# Antibody Fv variants against the urease accessory protein UreE

The target, UreE from Halobacteria (possibly a single domain of it): MADRIASDTESVATHRLTIETVGRTSRPRLELPAELDLEAGDVVRLTLDGGEYHARVESNLDGALELRGAFDNTRLARSDDGEDRLAAWVDDSGVDPGRSVLLDVLTEGYHYGLREPGERVVYTARDPPDDSLSRIADSLEE

The starting Fv: VH: QVQLVQSGAEVKKPGASVKVSCKAFGYTFTDYIYHWVRQAPGQGLEWVGWISPADGVTRYAQKFQGRVTMTRDTSISTAYMELSRLRSDDTAVYYCARGISPVSYIPGSWGQGTMVTVSS VL: DIQMTQSPSSVSASVGDRVTIACQASQYIEVELNWYQQRPGKAPQLLIYAADRLHSGVPSRFSGSGSGTDFTLTINSLQPEDFATYYCQQYGQLPYTFGGGTKLEIK

The two are predicted to dock like this:
Amino acid sequence: MADRIASDTESVATHRLTIETVGRTSRPRLELPAELDLEAGDVVRLTLDGGEYHARVESNLDGALELRGAFDNTRLARSDDGEDRLAAWVDDSGVDPGRSVLLDVLTEGYHYGLREPGERVVYTARDPPDDSLSRIADSLEE
Amino acid sequence: QVQLVQSGAEVKKPGASVKVSCKAFGYTFTDYIYHWVRQAPGQGLEWVGWISPADGVTRYAQKFQGRVTMTRDTSISTAYMELSRLRSDDTAVYYCARGISPVSYIPGSWGQGTMVTVSS
Amino acid sequence: DIQMTQSPSSVSASVGDRVTIACQASQYIEVELNWYQQRPGKAPQLLIYAADRLHSGVPSRFSGSGSGTDFTLTINSLQPEDFATYYCQQYGQLPYTFGGGTKLEIK
């Protein structure tokens, strides 16, 4: 069952991320803090501007993890294809490169939120799929 | 037009409590954050705290922790601030202020203020 | 707590002048700073938020600048209604603290 949680609740960890751009593209890049329990190739749920999207965690040449886009579903996030909702949000918010955004940890390893500093957002936190369905799938393979 | 209408002036003795109200008009009360800010006569502004009416969550400046209580009644679109164990240096105009947007802590629209005088 | 220091504490100026008011934070706050105008006997009114963003309905003669710890409010071509007290306020860290104010007086 999804729970509503405010960005300023004590149990919500919040990280400040700097907006950067890559090369000649205007595409935003958000370097992730090392303490997040994520790996390159992971796809996470990302809430921004009232919408829920999916973002692939990528690795740069230095081995740091980053987000470079957000998409309507996990397939588009994995293929880096379709409308980039992260870029759209950065454009719409008017957040210049070099300024910060805030990353809220809603469900570690699974669901995160993005907002501007000075904003309070109430999220619907999502949980990973029910493990009872996983147990059923495992028993059928036997 | 955003309007915040506060309760009238109060005169209290030291040791008493005061409860100031702030009624919202012209928009959905529970969508916004409400701040309380005070100003002693001839002095600057001092932030007391904020409340979210939707979930009742509050944050207070440490100076007021234990003496201030912020509440709301969503049925009448009204936020309240109660300050207990009043002292003469609590004499001030108390303002409520609404965030500039539903997702903002930035105080934008202000009530007219409520003078609270604490004297023996 | 983050202390906000305004300078000058007062300034005298004439209609048509350009005035700058400074605000310094005791700790880094990036751009999380507001400017307010308060006329005598009135509630404060928001002018600028996020250091340089003009609030809706505020005349363009007002502008803000700065980041980190040093911030400036500029009023170009002062009007009679601009003679008031101005406050900065940070929102980077609780409690949200205000500067001591700058009184702008007619010369």

The site centred on the target loop from Glu116 to Arg120, with Asp8, Arg16 and Arg99 nearby. In the starting model, VH surrounded Arg120 and reached Asp8, while its CDR-H3 hydrogen-bonded to the loop's backbone. VL met Glu116, Pro117 and Gly118, along with Arg16, Arg99 and Ser100.

Binder residues are marked VH or VL, and unmarked residues belong to the target. Numbering is sequential along each chain and follows no antibody scheme. All structures and effects on binding were computed rather than measured. Each design added one mutation to the parent sequence, meaning the best sequence up to that point.

1. The binder with tyrosine in place of VH Arg59 was expected to bind less avidly than the parent sequence. The CDR-H2 arginine had hydrogen-bonded to the backbone of Asp8, whereas the variant could not be placed reliably on the target. A flexible, positive side chain may have suited this acidic neighbour better than a rigid ring.

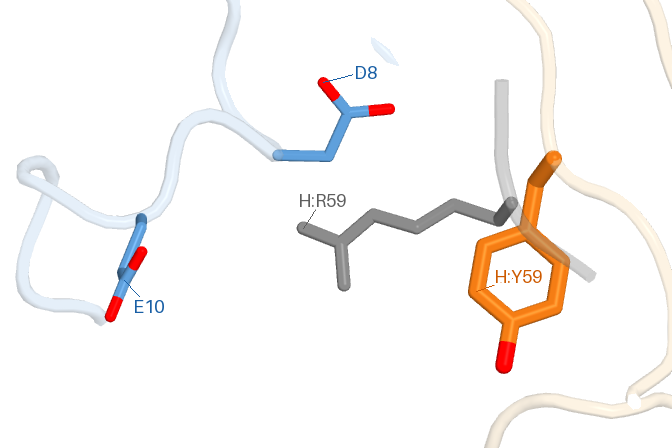
Tyrosine in place of VH Arg59, with the old side chain in gray, the new one in orange, and target residues Asp8 and Glu10 in blue. Dashes in these pictures mark polar contacts in a single prediction; the text follows the consensus of the predictions, so the two can differ.

2. Tryptophan in place of VH Ile33 greatly weakened predicted binding. The isoleucine, in CDR-H1, had rested against Arg120. No dependable model of the new complex emerged, but a plausible reading was that the much larger indole took up room that Arg120 needed.

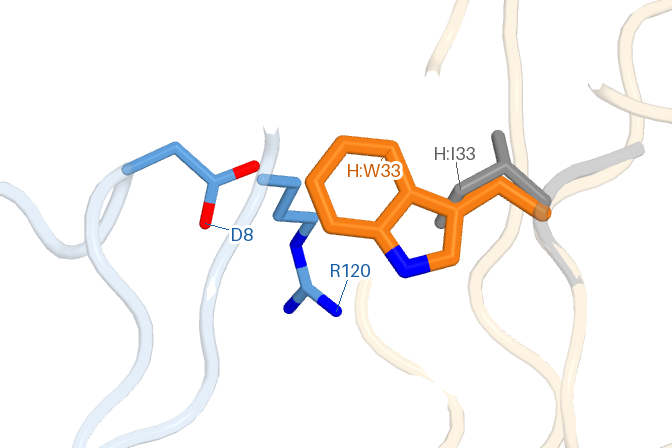
Tryptophan in place of VH Ile33, laid onto the parent's pose, with target Asp8 and Arg120.

3. For arginine in place of VH Ser52, the computed change in binding was a large decrease. This small CDR-H2 residue had formed a hydrogen bond with Arg120, and after the mutation the binding mode was uncertain. A long, positive side chain here probably both crowded and repelled the target's arginine.

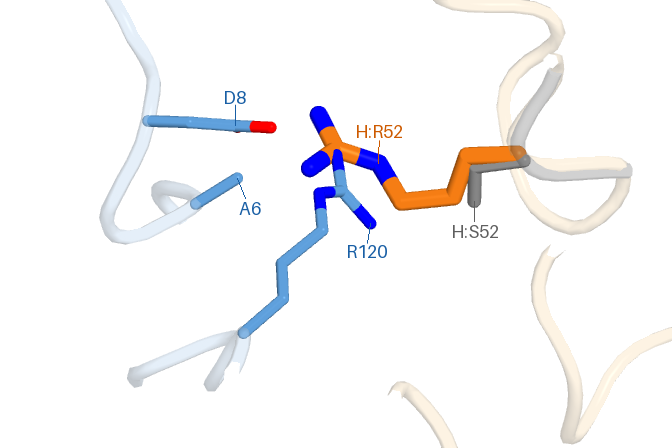
Arginine in place of VH Ser52, laid onto the parent's pose, with target Ala6, Asp8 and Arg120.

4. The variant with tyrosine in place of VH Trp50 was predicted to bind worse. The CDR-H2 tryptophan had lain against Asp8 and Arg120, and the tyrosine's contacts could not be established. Aromatic character alone was apparently insufficient, perhaps because the smaller ring offered less surface to those residues.

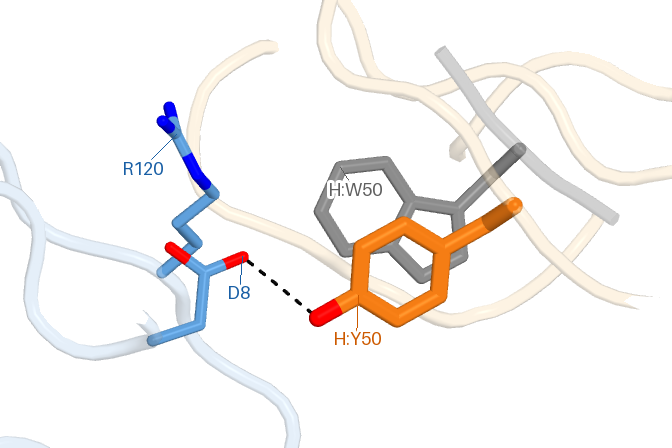
Tyrosine in place of VH Trp50, shown with target Asp8 and Arg120.

5. With methionine in place of VL Val31, modelled binding was improved. Both side chains packed against Arg99 from CDR-L1, though the longer, more flexible methionine may have fitted it better. Elsewhere, VH Arg59 gained a salt bridge with Asp8 and VL Glu30 lost its hydrogen bond to the Ser100 backbone, so the benefit was not necessarily local. This design became the parent sequence.

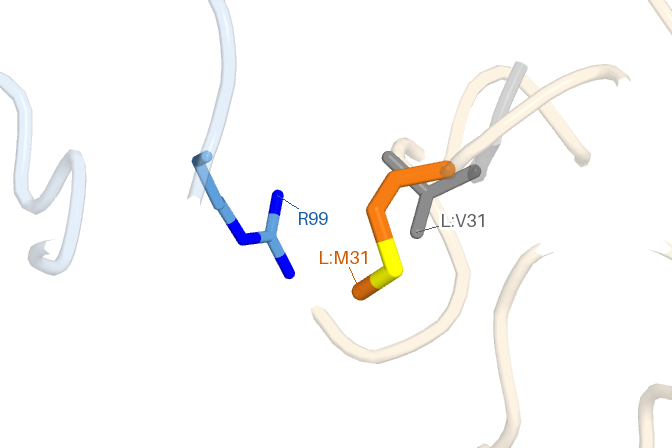
Methionine in place of VL Val31, shown with target Arg99.

6. Glutamate in place of VH Arg59 seemed to diminish predicted affinity. The arginine had held Asp8 by a salt bridge and a hydrogen bond to its backbone, while glutamate only grazed Arg120. The Fv also shifted: VH Ile33 and VH Asp55 lost their contacts with Arg120, and VL Glu30 lost its salt bridge with Arg16. New packing on Gly118, His15 and Ser100 did not make up the difference. Together with design 1, this suggested that the link to Asp8 helped seat the binder.

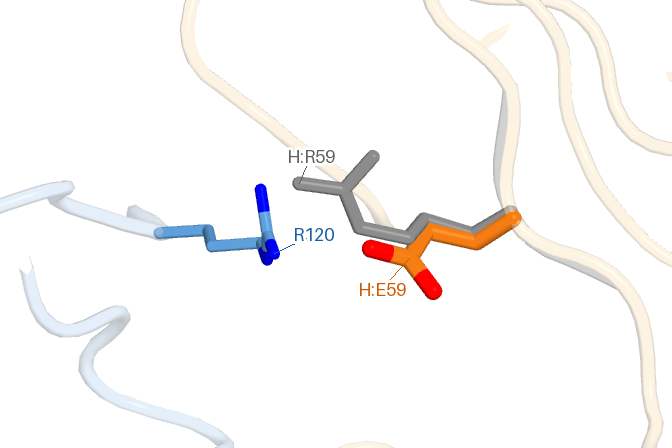
Glutamate in place of VH Arg59, with the parent laid onto the new pose and target Arg120 drawn.

7. The binder with serine in place of VL Arg53 was expected to bind less avidly than the parent sequence. The CDR-L2 arginine had formed a salt bridge with Glu116 while lying near the like charge of Arg99. Serine scarcely reached Arg99, and the hydrogen bond from the VL Ala50 backbone to that residue also disappeared. These losses apparently outweighed any relief of repulsion.

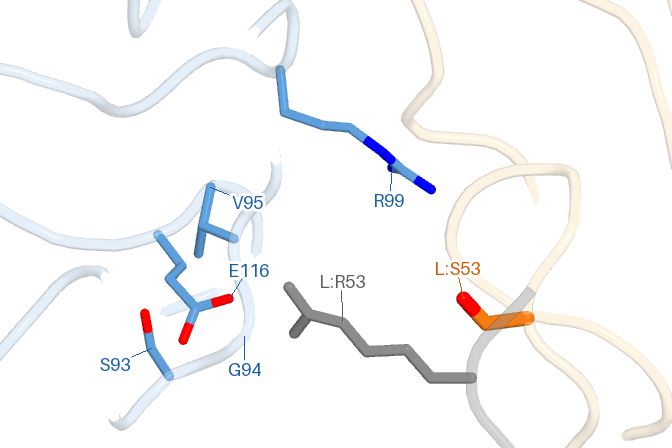
Serine in place of VL Arg53, shown with target Ser93, Gly94, Val95, Arg99 and Glu116.

8. Lysine in place of VH Ser52 sharply weakened computed binding. Where serine had hydrogen-bonded to Arg120, the variant gave no trustworthy arrangement on the target. Lysine and arginine thus fared alike here, although neither separated the cost of added length from that of positive charge.

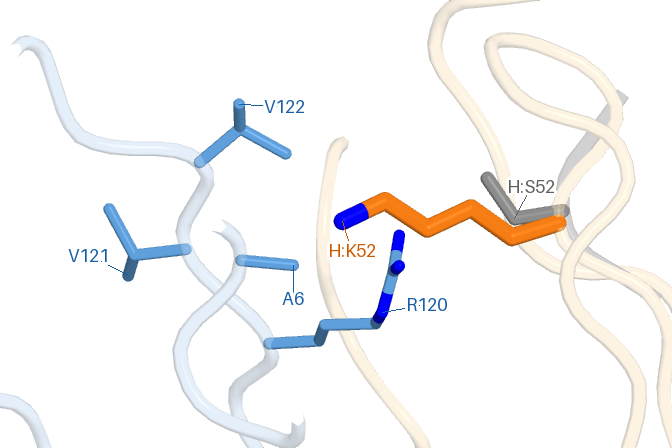
Lysine in place of VH Ser52, laid onto the parent's pose, with target Ala6, Arg120, Val121 and Val122.

9. For arginine in place of VH Tyr105, the predicted change in binding was a decrease. This CDR-H3 tyrosine had lain along Gly118, Glu119 and Arg120, with a main-chain hydrogen bond to Gly118. The variant's placement was unresolved, so it could only be inferred that a flat, neutral ring covered the loop better than a charged chain.

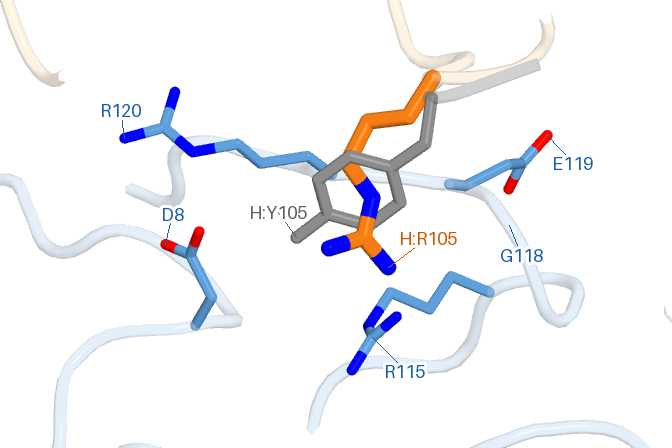
Arginine in place of VH Tyr105, shown with target Asp8, Arg115 and Gly118 to Arg120.

10. The variant with aspartate in place of VL Glu32 was predicted to bind worse. Either acid formed a salt bridge from CDR-L1 to Arg16, but only glutamate also packed against Pro117. With the charge conserved, the likely cost was the reach and nonpolar contact of the missing methylene group.

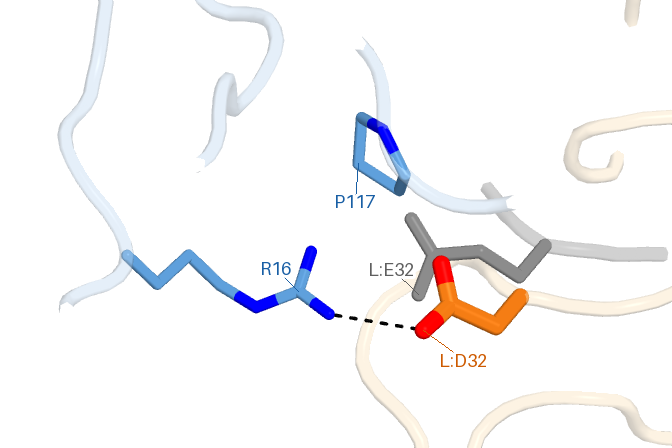
Aspartate in place of VL Glu32, shown with target Arg16 and Pro117.

11. With phenylalanine in place of VL Arg53, modelled binding was severely impaired. Like serine, phenylalanine could not form the salt bridge with Glu116, and this time no well-defined complex resulted. Setting a bulky hydrophobic ring among charged residues may have accounted for the heavier penalty.

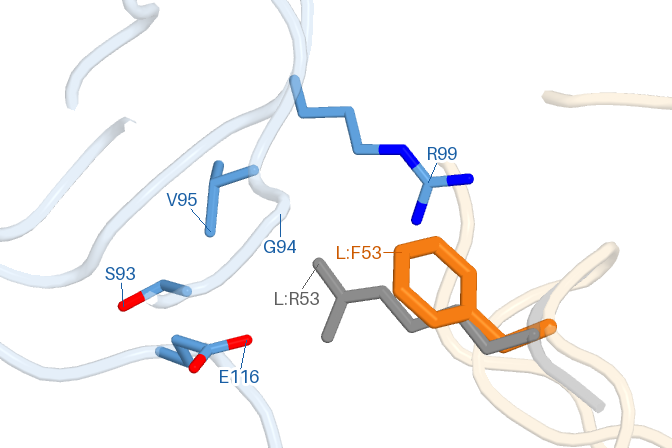
Phenylalanine in place of VL Arg53, shown with target Ser93 to Val95, Arg99 and Glu116.

12. Glycine in place of VH Val103 seemed to enhance predicted affinity greatly. The valine's packing against Glu119 was lost, while the main-chain hydrogen bond with Arg120 remained. The contacts alone did not explain the gain. Glycine may have let CDR-H3 settle with less strain, or left the acidic Glu119 better solvated. The mutation was carried forward alongside VL Met31.

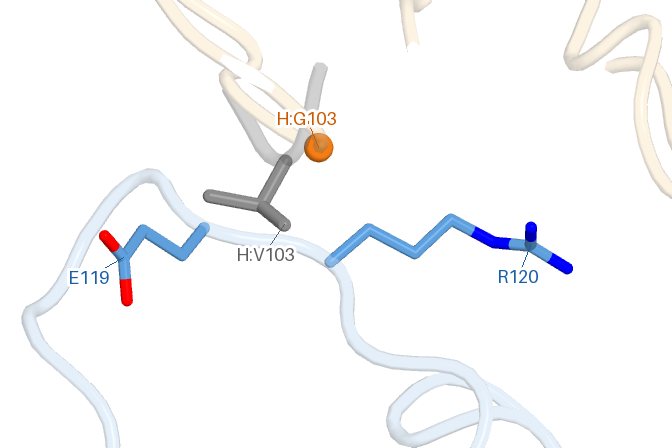
Glycine in place of VH Val103, shown with target Glu119 and Arg120.

13. The binder with leucine in place of VL Tyr91 was expected to bind less avidly than the parent sequence. The CDR-L3 tyrosine had rested on Gly118, whereas leucine made no lasting contact with the target, and the salt bridge from VL Glu32 to Arg16 was lost too. Glycine leaves its backbone exposed, and a flat ring probably covered that surface better than a shorter, branched chain.

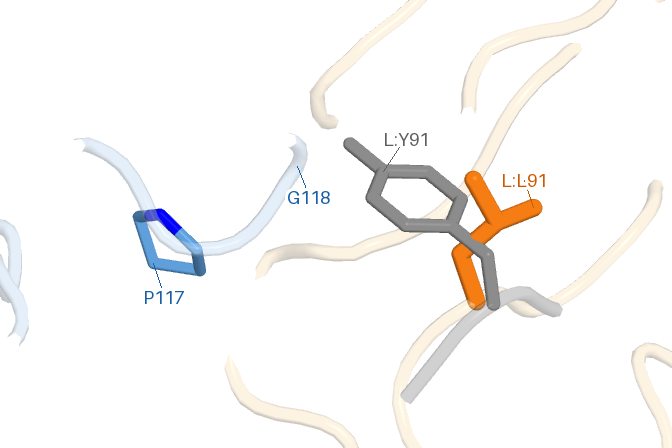
Leucine in place of VL Tyr91, shown with target Pro117 and Gly118.

14. Arginine in place of VH Tyr105, now in the parent sequence carrying VH Gly103, greatly weakened predicted binding. The main-chain hydrogen bond with Gly118 survived, as did packing against Gly118 and Arg120. However, contact with Glu119 was lost and the new positive charge lay close to Arg115. Repulsion and poorer coverage of the loop were likely causes, and could also have applied in design 9.

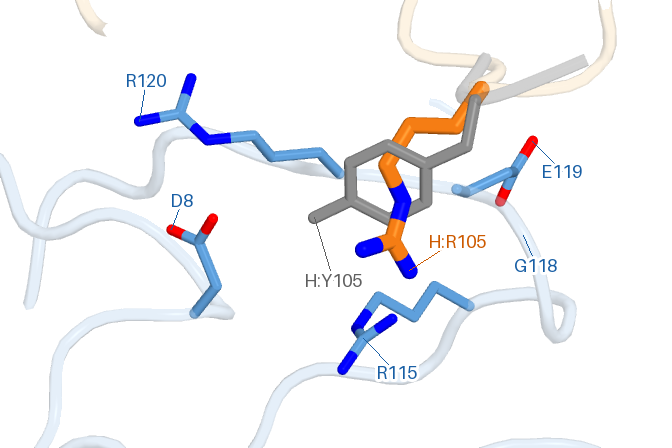
Arginine in place of VH Tyr105, with target Asp8, Arg115, Gly118, Glu119 and Arg120 drawn.

15. For tyrosine in place of VL Glu30, the computed change in binding was an increase. The CDR-L1 glutamate had packed against Arg16, formed a salt bridge with it and hydrogen-bonded to Ser100. Tyrosine kept only the packing, so the contacts gave no obvious reason for the gain. An aromatic face can pair well with arginine and costs less to desolvate than a carboxylate, which may have helped while VL Glu32 still supplied a countercharge. This design became the parent sequence.

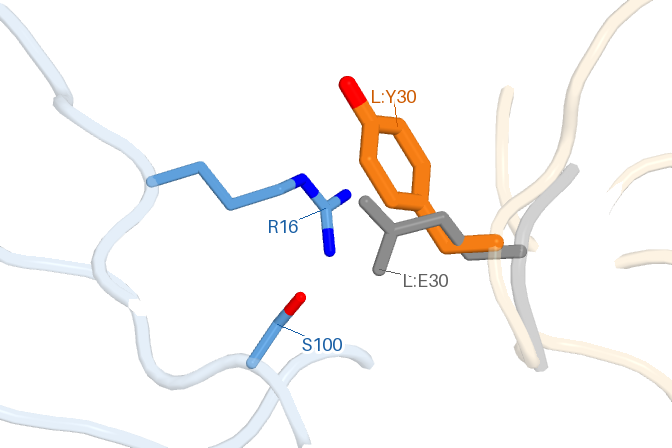
Tyrosine in place of VL Glu30, shown with target Arg16 and Ser100.

16. Glycine in place of VL Asp52 seemed to leave predicted affinity roughly intact. The CDR-L2 aspartate had formed a salt bridge with Arg99, which glycine only brushed. That ion pair apparently contributed little on balance, as is common where water competes for the charges. The mutation was not kept.

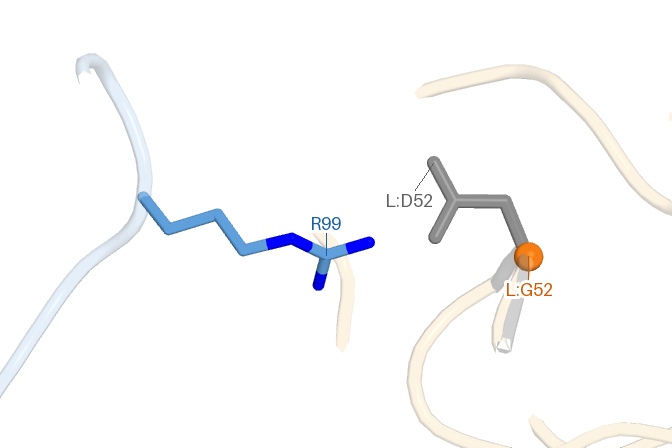
Glycine in place of VL Asp52, shown with target Arg99.

The best sequence overall was design 15, which combined methionine in place of VL Val31, glycine in place of VH Val103 and tyrosine in place of VL Glu30. It was predicted to bind far better than the starting Fv, and its interface was modelled with confidence.

The final Fv: VH: QVQLVQSGAEVKKPGASVKVSCKAFGYTFTDYIYHWVRQAPGQGLEWVGWISPADGVTRYAQKFQGRVTMTRDTSISTAYMELSRLRSDDTAVYYCARGISPGSYIPGSWGQGTMVTVSS VL: DIQMTQSPSSVSASVGDRVTIACQASQYIYMELNWYQQRPGKAPQLLIYAADRLHSGVPSRFSGSGSGTDFTLTINSLQPEDFATYYCQQYGQLPYTFGGGTKLEIK

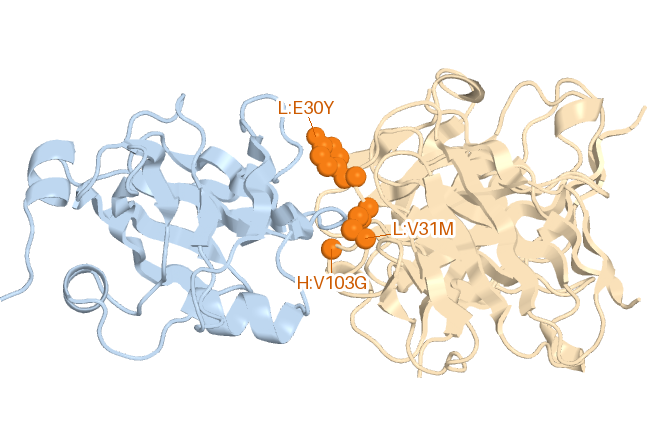
The whole final complex, with the target in pale blue, the binder in pale orange and the side chains that differ from the start as orange spheres.

The predictions favored a close fit around Arg120, built from VH Ile33, the broad ring of VH Trp50 and the small, polar VH Ser52. VH Asp55 added a salt bridge and VH Val57 further packing, though neither was varied. Beside them, VH 59 did best as arginine, paired with Asp8. Along the target loop, the preferred arrangement was main-chain hydrogen bonding from CDR-H3, with glycine at VH 103 and tyrosines at VH 105 and VL 91 against Gly118.

Across the rest of VL, the predictions favored tyrosine at VL 30 against Arg16, methionine at VL 31 against Arg99, glutamate at VL 32 to reach both Arg16 and Pro117, and arginine at VL 53 to pair with Glu116. Salt bridges were unequal in value: the one from VL Asp52 appeared dispensable, and the one from VL Glu30 was better traded for a ring.

The changes most disfavored in the predictions were extra bulk at VH 33, long positive side chains at VH 52, arginine at VH 105 and a hydrophobic ring at VL 53. Even conservative trimming, at VH Trp50 or VL Glu32, lowered predicted binding.